# Mutating a nanobody against a Duganella toxin 43 domain protein

The starting design is a 119-residue nanobody (VHH) that sits against a mostly helical patch of a bacterial toxin 43 domain-containing protein from an unclassified Duganella. All structures and binding changes here come from computation, with none measured in an experiment.

Target (possibly one domain of the full protein): MAEKASGWPVTGGSGPAAGIIGITDTTSVRALCRYYPPGNGVEFVYVPSARQFVTGRPSICSFNGSPHQQLAHSINAVHSYVLGGMLQRGPHGEFLTNEQSGHYGQNWTNFYRHFLPKWLAEMTGLAVRHQSWEAK

Starting nanobody: QVQLVESGGGLVQAGGSLRLSCAASGYTSSIKPMGWYRQAPGKERELVAGIIIPSGETYYADSVKGRFTISRDNAKNTVYLQMNSLKPEDTAVYYCAAETIIPGPRSYWGQGTQVTVSS

Folding the sequences together gives this model.
């Protein structure tokens, strides 16, 4: 069931920043469904209060911060309650999310561990598996 | 600090309905999600339903979807769980829970209310 994406969707109209993919008022859920992050995954941020999920790397990185902070900045979410992690695709095309974010990983709670996979699966129609971050 | 008080539990026949209430007090302006957990004897506590403030996004465990509805009274910092078509398997202590983000994520719990569904 997995689909591959070209990476960096262009939505029709004003958007928060070029080079991001996700669920926002200016991005396409279809593009997210087709997106296969390179390597061992790509950063994502989730903003529950705004119903936003974004991944990718902004094509202009003027903000001096971590990749997660740059993502949050690109959608003007630096003052929001932000959850962060890494996004991968599994062998059956499911989304794999975790909590690996130095800046936003500590914000995960049991509510959001349940909310994200259910909400993301509803929005995309794809299975989602979430793995809690255990820092050492 | 936040205090949560549940009410509305009781004994009900299978197929019946109950409505649980959870009133929040204290520093309630910082509450982001609220919801309900339940714990039956010999089982782990499970998240049953939740709602995120202010978006209103809801969550339901698969076992209650379609039968239970969570809602919030915006004026009263009160969350409700309407439980319809109750089954004996729904018998548990139901706990209200809330989370705040200031100064960092914290969880708050009510004392629990018993729901017993007889066959």

Numbering runs sequentially along each chain, without an antibody numbering scheme. The target's F111 is surrounded by the nanobody's P33, Y37, L47, A97 and E99. In CDR2, I52 lies against target Y112 and F115, Y59 covers H114, F115 and K118, and E57 forms a salt bridge with R51. Nanobody Y37 and E99 hydrogen-bond to target N110 and T109, respectively, while I101 in CDR3 reaches target Y81.

Mutations are always in the nanobody. Each variant is built on and compared with the baseline, meaning the best design so far.

## E99D

E99D is predicted to weaken binding. In CDR3, glutamate hydrogen-bonds to target T109 and rests against F111. Aspartate, one methylene shorter, keeps the T109 bond but loses F111. The pose also shifts, with nanobody Y37 leaving F111 and I52 trading Y112 for F111. The extra reach probably helps seat this design, so E99 stays.

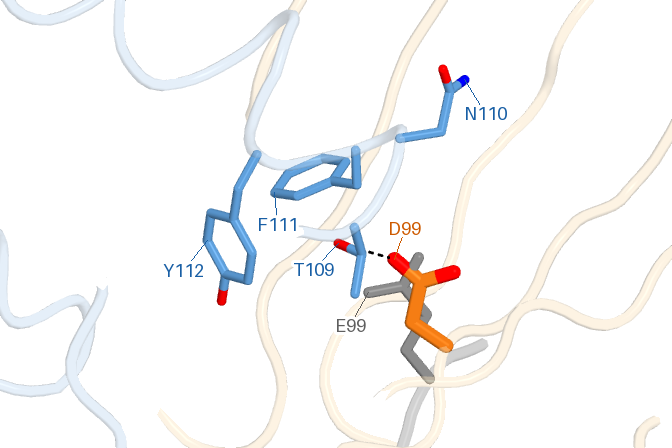
E99D near target T109, N110, F111 and Y112, with the old side chain in gray, the new one in orange and target residues in blue. In every panel, a dashed line is a polar contact in that particular model; the text follows the consensus of the predictions, so the two can differ.

## P33V

P33V is predicted to strengthen binding. This CDR1 position touches target F111 and Y112 with either residue, but its neighbors rearrange. Nanobody I52 and Y59 gain contact with F111 while Y37 and A97 lose it, and E57 reaches F115 and no longer sits near the like-charged target E122. A branched hydrophobic side chain, free of proline's backbone constraint, may settle better against the aromatic rings. This becomes the baseline.

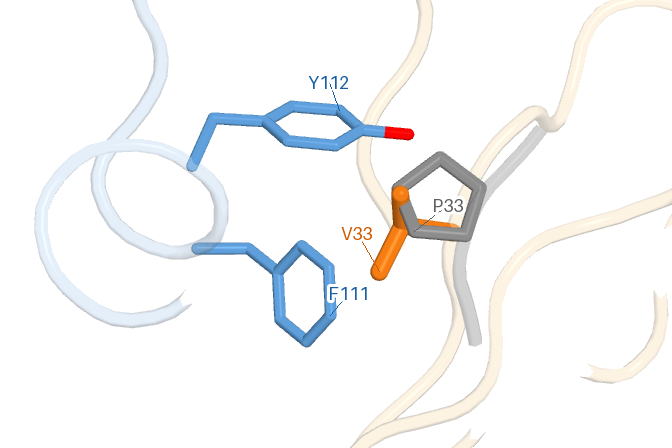
P33V beside target F111 and Y112.

## G104R/P105V

The CDR3 pair G104R/P105V is predicted to be neutral. Position 104 makes no lasting target contact as glycine or arginine. At 105, proline touches target Q106 and N107, whereas valine touches N107 and T109. Nanobody K65 also ends up near the like-charged target K118. The changes may be minor or may cancel, and neither mutation is kept.

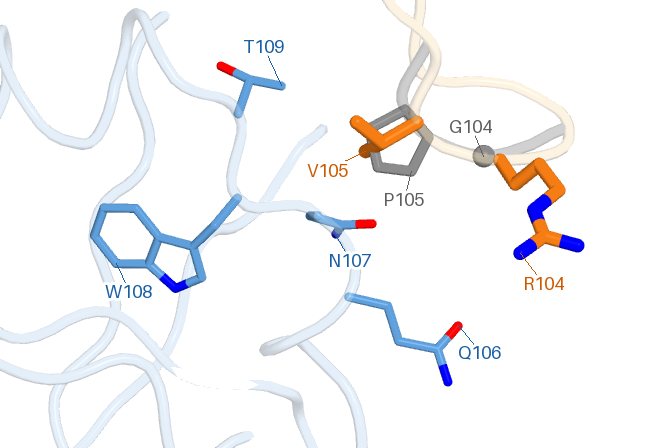
G104R/P105V with target Q106, N107, W108 and T109.

## K32Q/S107T

Predicted binding is essentially unchanged by K32Q/S107T. Neither position, in CDR1 and CDR3 respectively, engages the target consistently before or after. That probably explains why losing a charge and adding a methyl group matter so little, and the baseline stands.

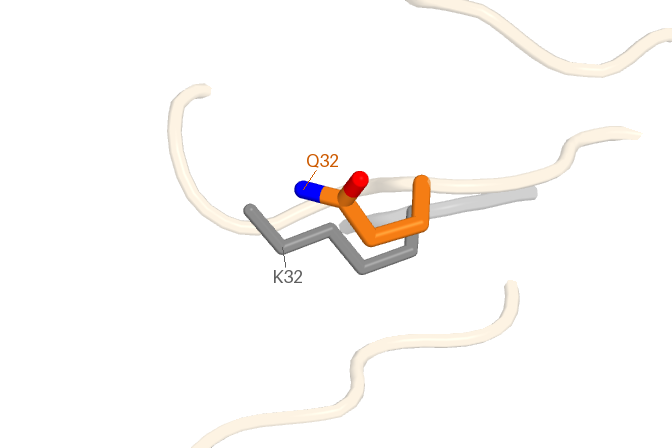
K32Q, with no target residue close enough to draw.

## K32Q/S55T

K32Q/S55T is predicted to boost binding. Q32 again stays clear of the target. In CDR2, S55 has no persistent contact, but threonine nestles against target S49 and R51 and makes a backbone hydrogen bond to R51. Its branched side chain may add surface and steady the loop.

S55T is the likelier contributor, given the new contacts and the previous neutral pair, though it is not tested alone. Both mutations join P33V in the baseline.

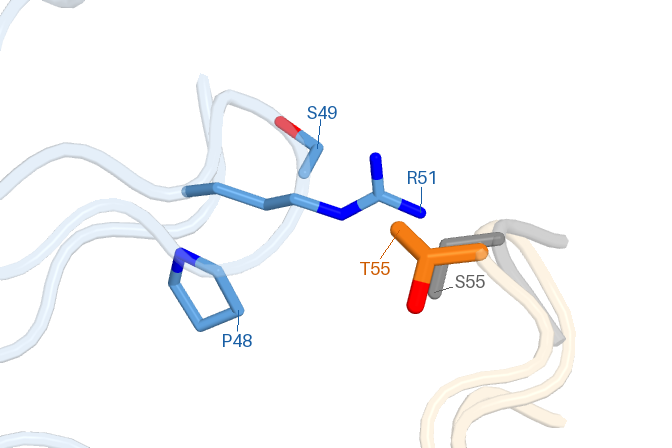
S55T next to target P48, S49 and R51.

## E57D

E57D is predicted to leave binding about where it is. The shorter CDR2 acid gives up some packing against target R51 but keeps the salt bridge to it, along with the F115 contact. Charge seems to matter more than length here. E57 is retained.

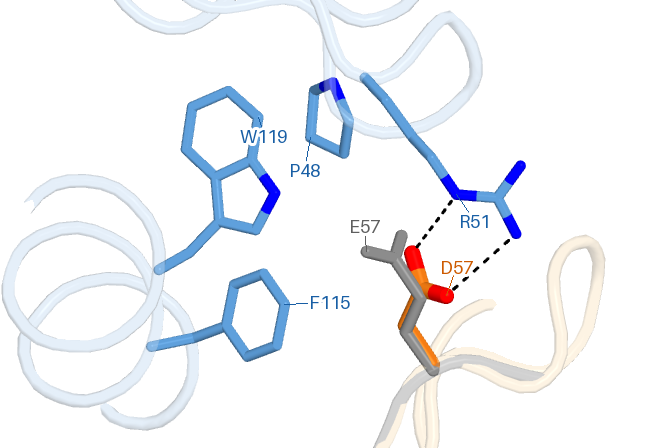
E57D among target P48, R51, F115 and W119.

## G50E

G50E is predicted to be strongly deleterious. Glycine at the start of CDR2 only grazes target F111, and with glutamate the complex cannot be modelled reliably. A likely explanation is that glycine leaves room for the ring, while glutamate pushes bulk and charge into a hydrophobic space. G50 stays.

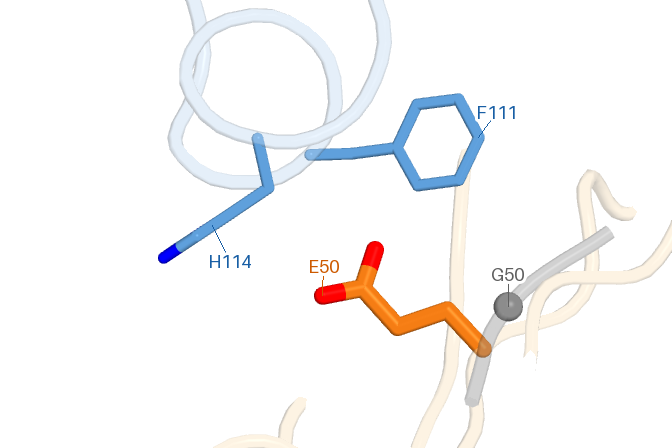
G50E with target F111 and H114.

## S29F

For S29F, the prediction is no real change in binding. Neither serine nor phenylalanine at this CDR1 position holds a contact with the target, so the added ring apparently has nothing to bury itself against. It is not carried forward.

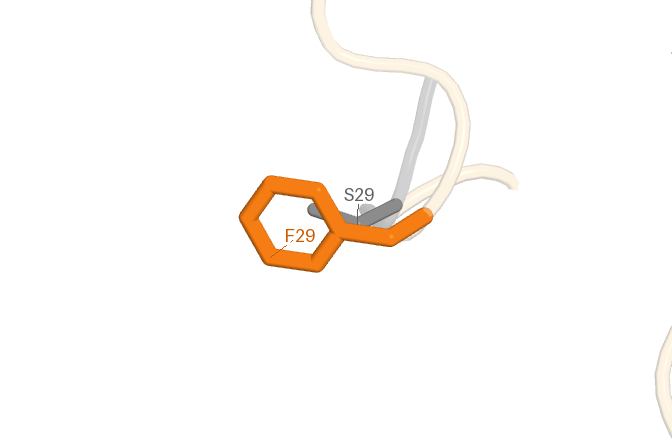
S29F, with no target residue near enough to be shown.

## E57D/E99D

Together, E57D/E99D is predicted to be neutral. D57 keeps the salt bridge to target R51 and the F115 contact. D99 keeps the hydrogen bond to T109, but loses glutamate's packing against T109 and F111 and its bond to the F111 backbone.

E99D alone is predicted to weaken the starting design, so its cost appears to depend on context. The newer baseline or the accompanying E57D may compensate, but the contacts do not settle this. Both glutamates remain.

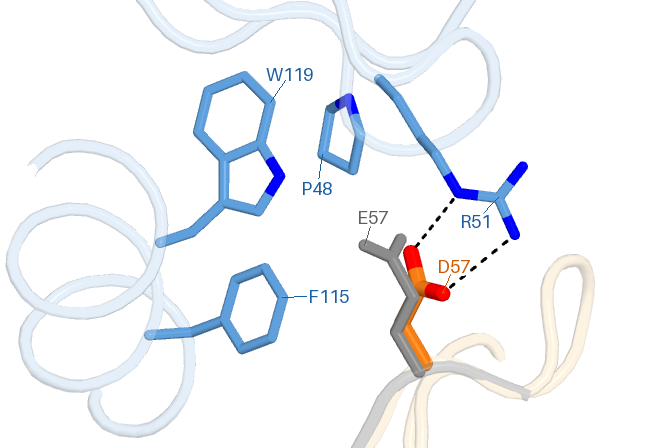
E57D, one mutation of the pair, with target P48, R51, F115 and W119.

## V33P/I51P

The V33P/I51P variant is predicted to bind far worse. In the baseline, V33 sits against target F111 and Y112, and I51 in CDR2 just brushes F111. The variant has no trustworthy placement on the target.

Restoring P33 undoes an earlier gain, but the starting design does dock with it. I51P may therefore add damage, since proline lacks the backbone NH that a strand uses for hydrogen bonding. Both mutations are discarded.

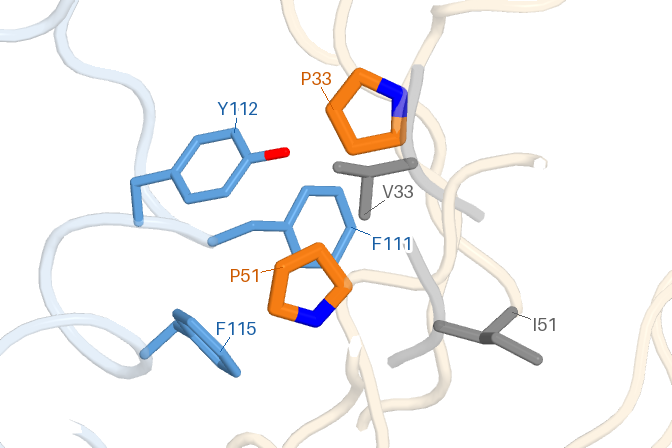
V33P/I51P near target F111, Y112 and F115.

## Y59S

Y59S is predicted to diminish binding. Tyrosine spans target F111, H114, F115 and K118. Serine still touches both phenylalanines and hydrogen-bonds to H114, but no longer lies against H114 or K118. Elsewhere, nanobody Y37 loses its bond to N110, L47 leaves F111 and T55 leaves S49. A small polar group seems a poor substitute for the broad ring, and Y59 is kept.

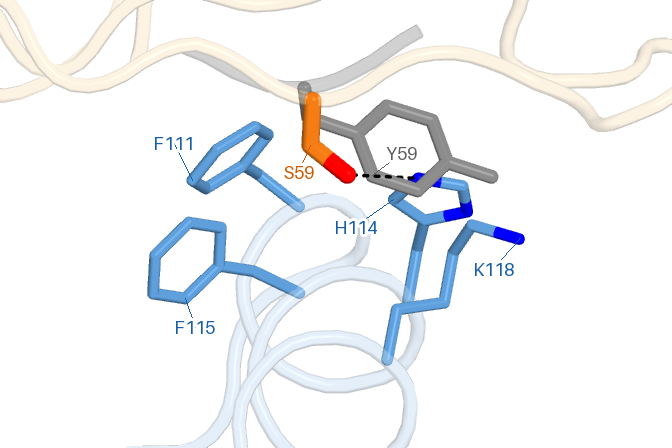
Y59S facing target F111, H114, F115 and K118.

## I51K

I51K is predicted to make little difference to binding. Lysine, like isoleucine, has only marginal contact with target F111. The side chain probably points away from the interface, which would fit the idea that proline's problem here is the backbone. The baseline is unchanged.

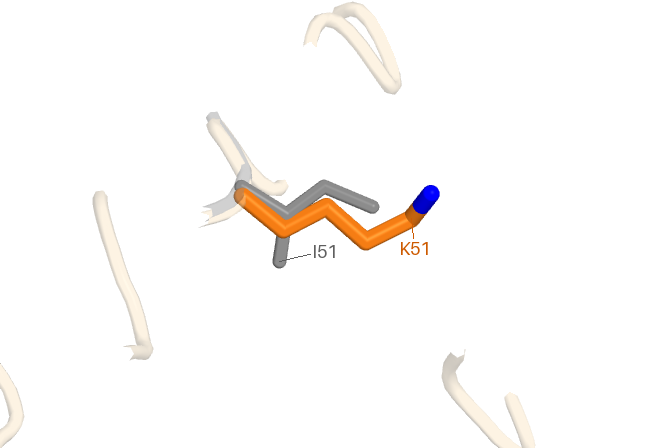
I51K, with no target residue within drawing distance.

## Y59D

Y59D is predicted to weaken binding severely. Aspartate touches target F111 and F115, hydrogen-bonds to H114 and forms a salt bridge with K118, while nanobody E99 gains a bond to the N110 backbone. However, tyrosine's packing against H114 and K118 is gone. Nanobody Y37 also loses N110, L47 loses F111 and I52 loses F115.

As with serine, new polar bonds do not appear to repay the missing ring. Placing a charge beside the phenylalanines may explain the larger drop. Y59 stays.

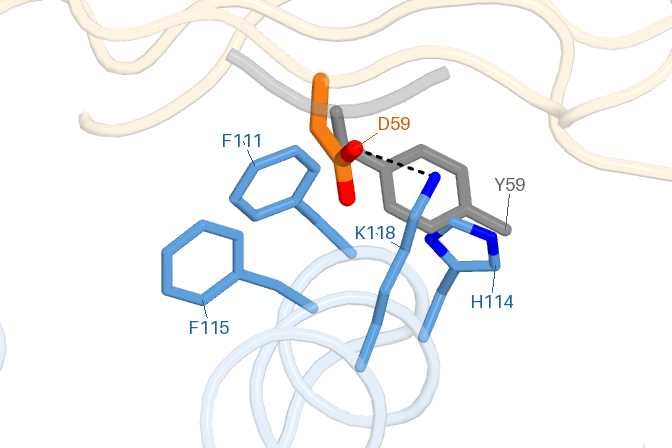
Y59D with target F111, H114, F115 and K118.

## I51M/E99G

A large loss of binding is predicted for I51M/E99G, and its position on the target is uncertain. I51 hardly contacts target F111, whereas E99 rests against T109 and F111 and hydrogen-bonds to both. Because position 51 tolerates lysine, E99G is the stronger suspect: it removes the whole side chain and may loosen CDR3. Neither mutation is kept.

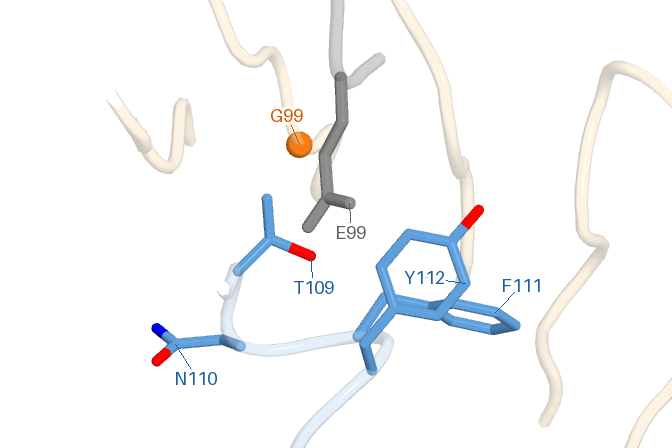
E99G beside target T109, N110, F111 and Y112.

## T55N/E99G

T55N/E99G is also predicted to be highly deleterious, with no dependable model of the complex. It replaces the threonine that meets target S49 and R51 and again strips away the side chain bonded to T109 and F111. The recurrence points toward E99G, although that mutation is never tested alone and T55N may contribute. The baseline stands.

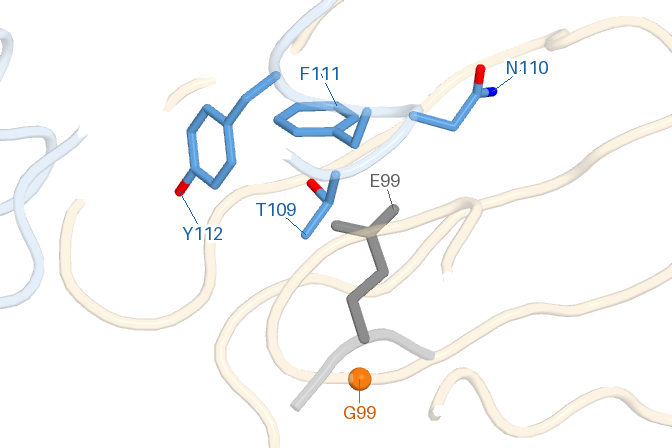
E99G with target T109, N110, F111 and Y112, the variant overlaid on the earlier design's pose.

## I52K/P105D

With I52K/P105D, the nanobody is predicted to bind much worse, and no convincing binding mode emerges. Baseline I52 sits among target F111, Y112 and F115, while P105 lies against N107 and T109. Burying lysine among aromatic rings is a plausible cause, but aspartate could also disturb CDR3. The effects cannot be separated, and both mutations are dropped.

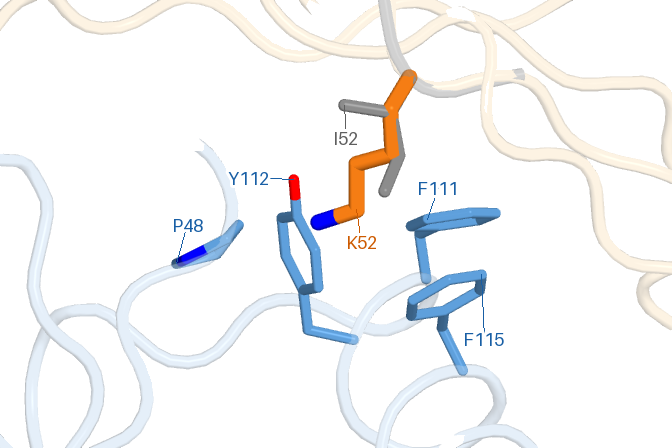
I52K with target P48, F111, Y112 and F115, the variant superimposed on the earlier design's pose.

## T55E/I101L

T55E/I101L is predicted to diminish binding. Leucine preserves isoleucine's contact with target Y81. Glutamate at 55 only skims target S49 and R51 and lacks the backbone hydrogen bond seen with threonine, with no salt bridge to R51 in exchange. The lost fit at 55 probably explains the result, though I101L cannot be excluded. Neither is adopted.

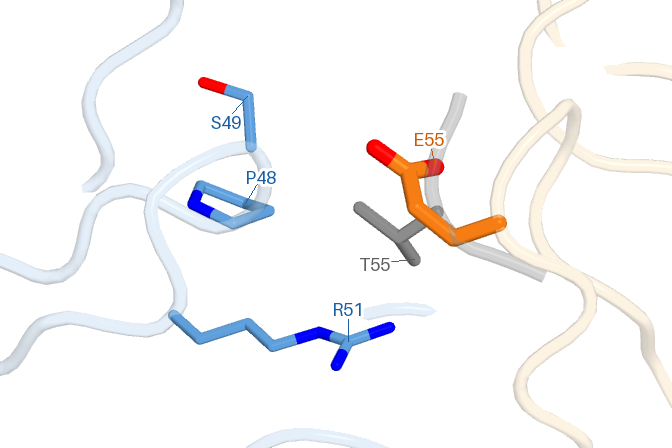
T55E near target P48, S49 and R51.

## The best design and what this target wants

The best design is K32Q/P33V/S55T, predicted to bind far better than the start, with a confidently modelled interface.

Final nanobody: QVQLVESGGGLVQAGGSLRLSCAASGYTSSIQVMGWYRQAPGKERELVAGIIIPTGETYYADSVKGRFTISRDNAKNTVYLQMNSLKPEDTAVYYCAAETIIPGPRSYWGQGTQVTVSS

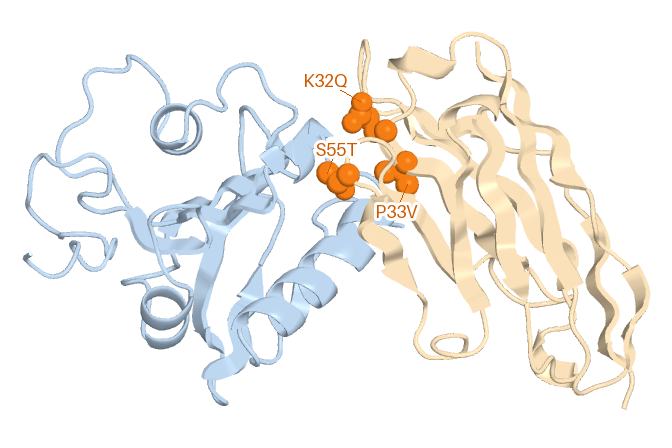
The final complex, with the target in pale blue, the nanobody in pale orange and side chains that differ from the start as orange spheres.

The predictions favor hydrophobic coverage of the target's F111, Y112 and F115. On the nanobody, that means valine over proline at 33, L47 and I52 against the rings, glycine leaving room at 50, and a broad aromatic side chain at 59 that extends to target H114 and K118.

Around that core, they favor a compact threonine at 55 against target S49 and R51, an acid of either length at 57 for R51, and an acid at 99 for T109, with glutamate the safer choice. The final model also has nanobody Y37 hydrogen-bonded to N110, the Y60 backbone and D62 engaging K118, I101 against Y81, and P105 against N107 and T109.

The clearest things to avoid are glutamate at 50 and small polar or acidic replacements for Y59, even when they make new bonds. Proline at 51, lysine at 52, glutamate at 55 and glycine at 99 are suspect, though each appears only in double mutants. Changes at nanobody positions 29, 32, 104 and 107, which stay clear of the target, show no predicted benefit that can be credited to them.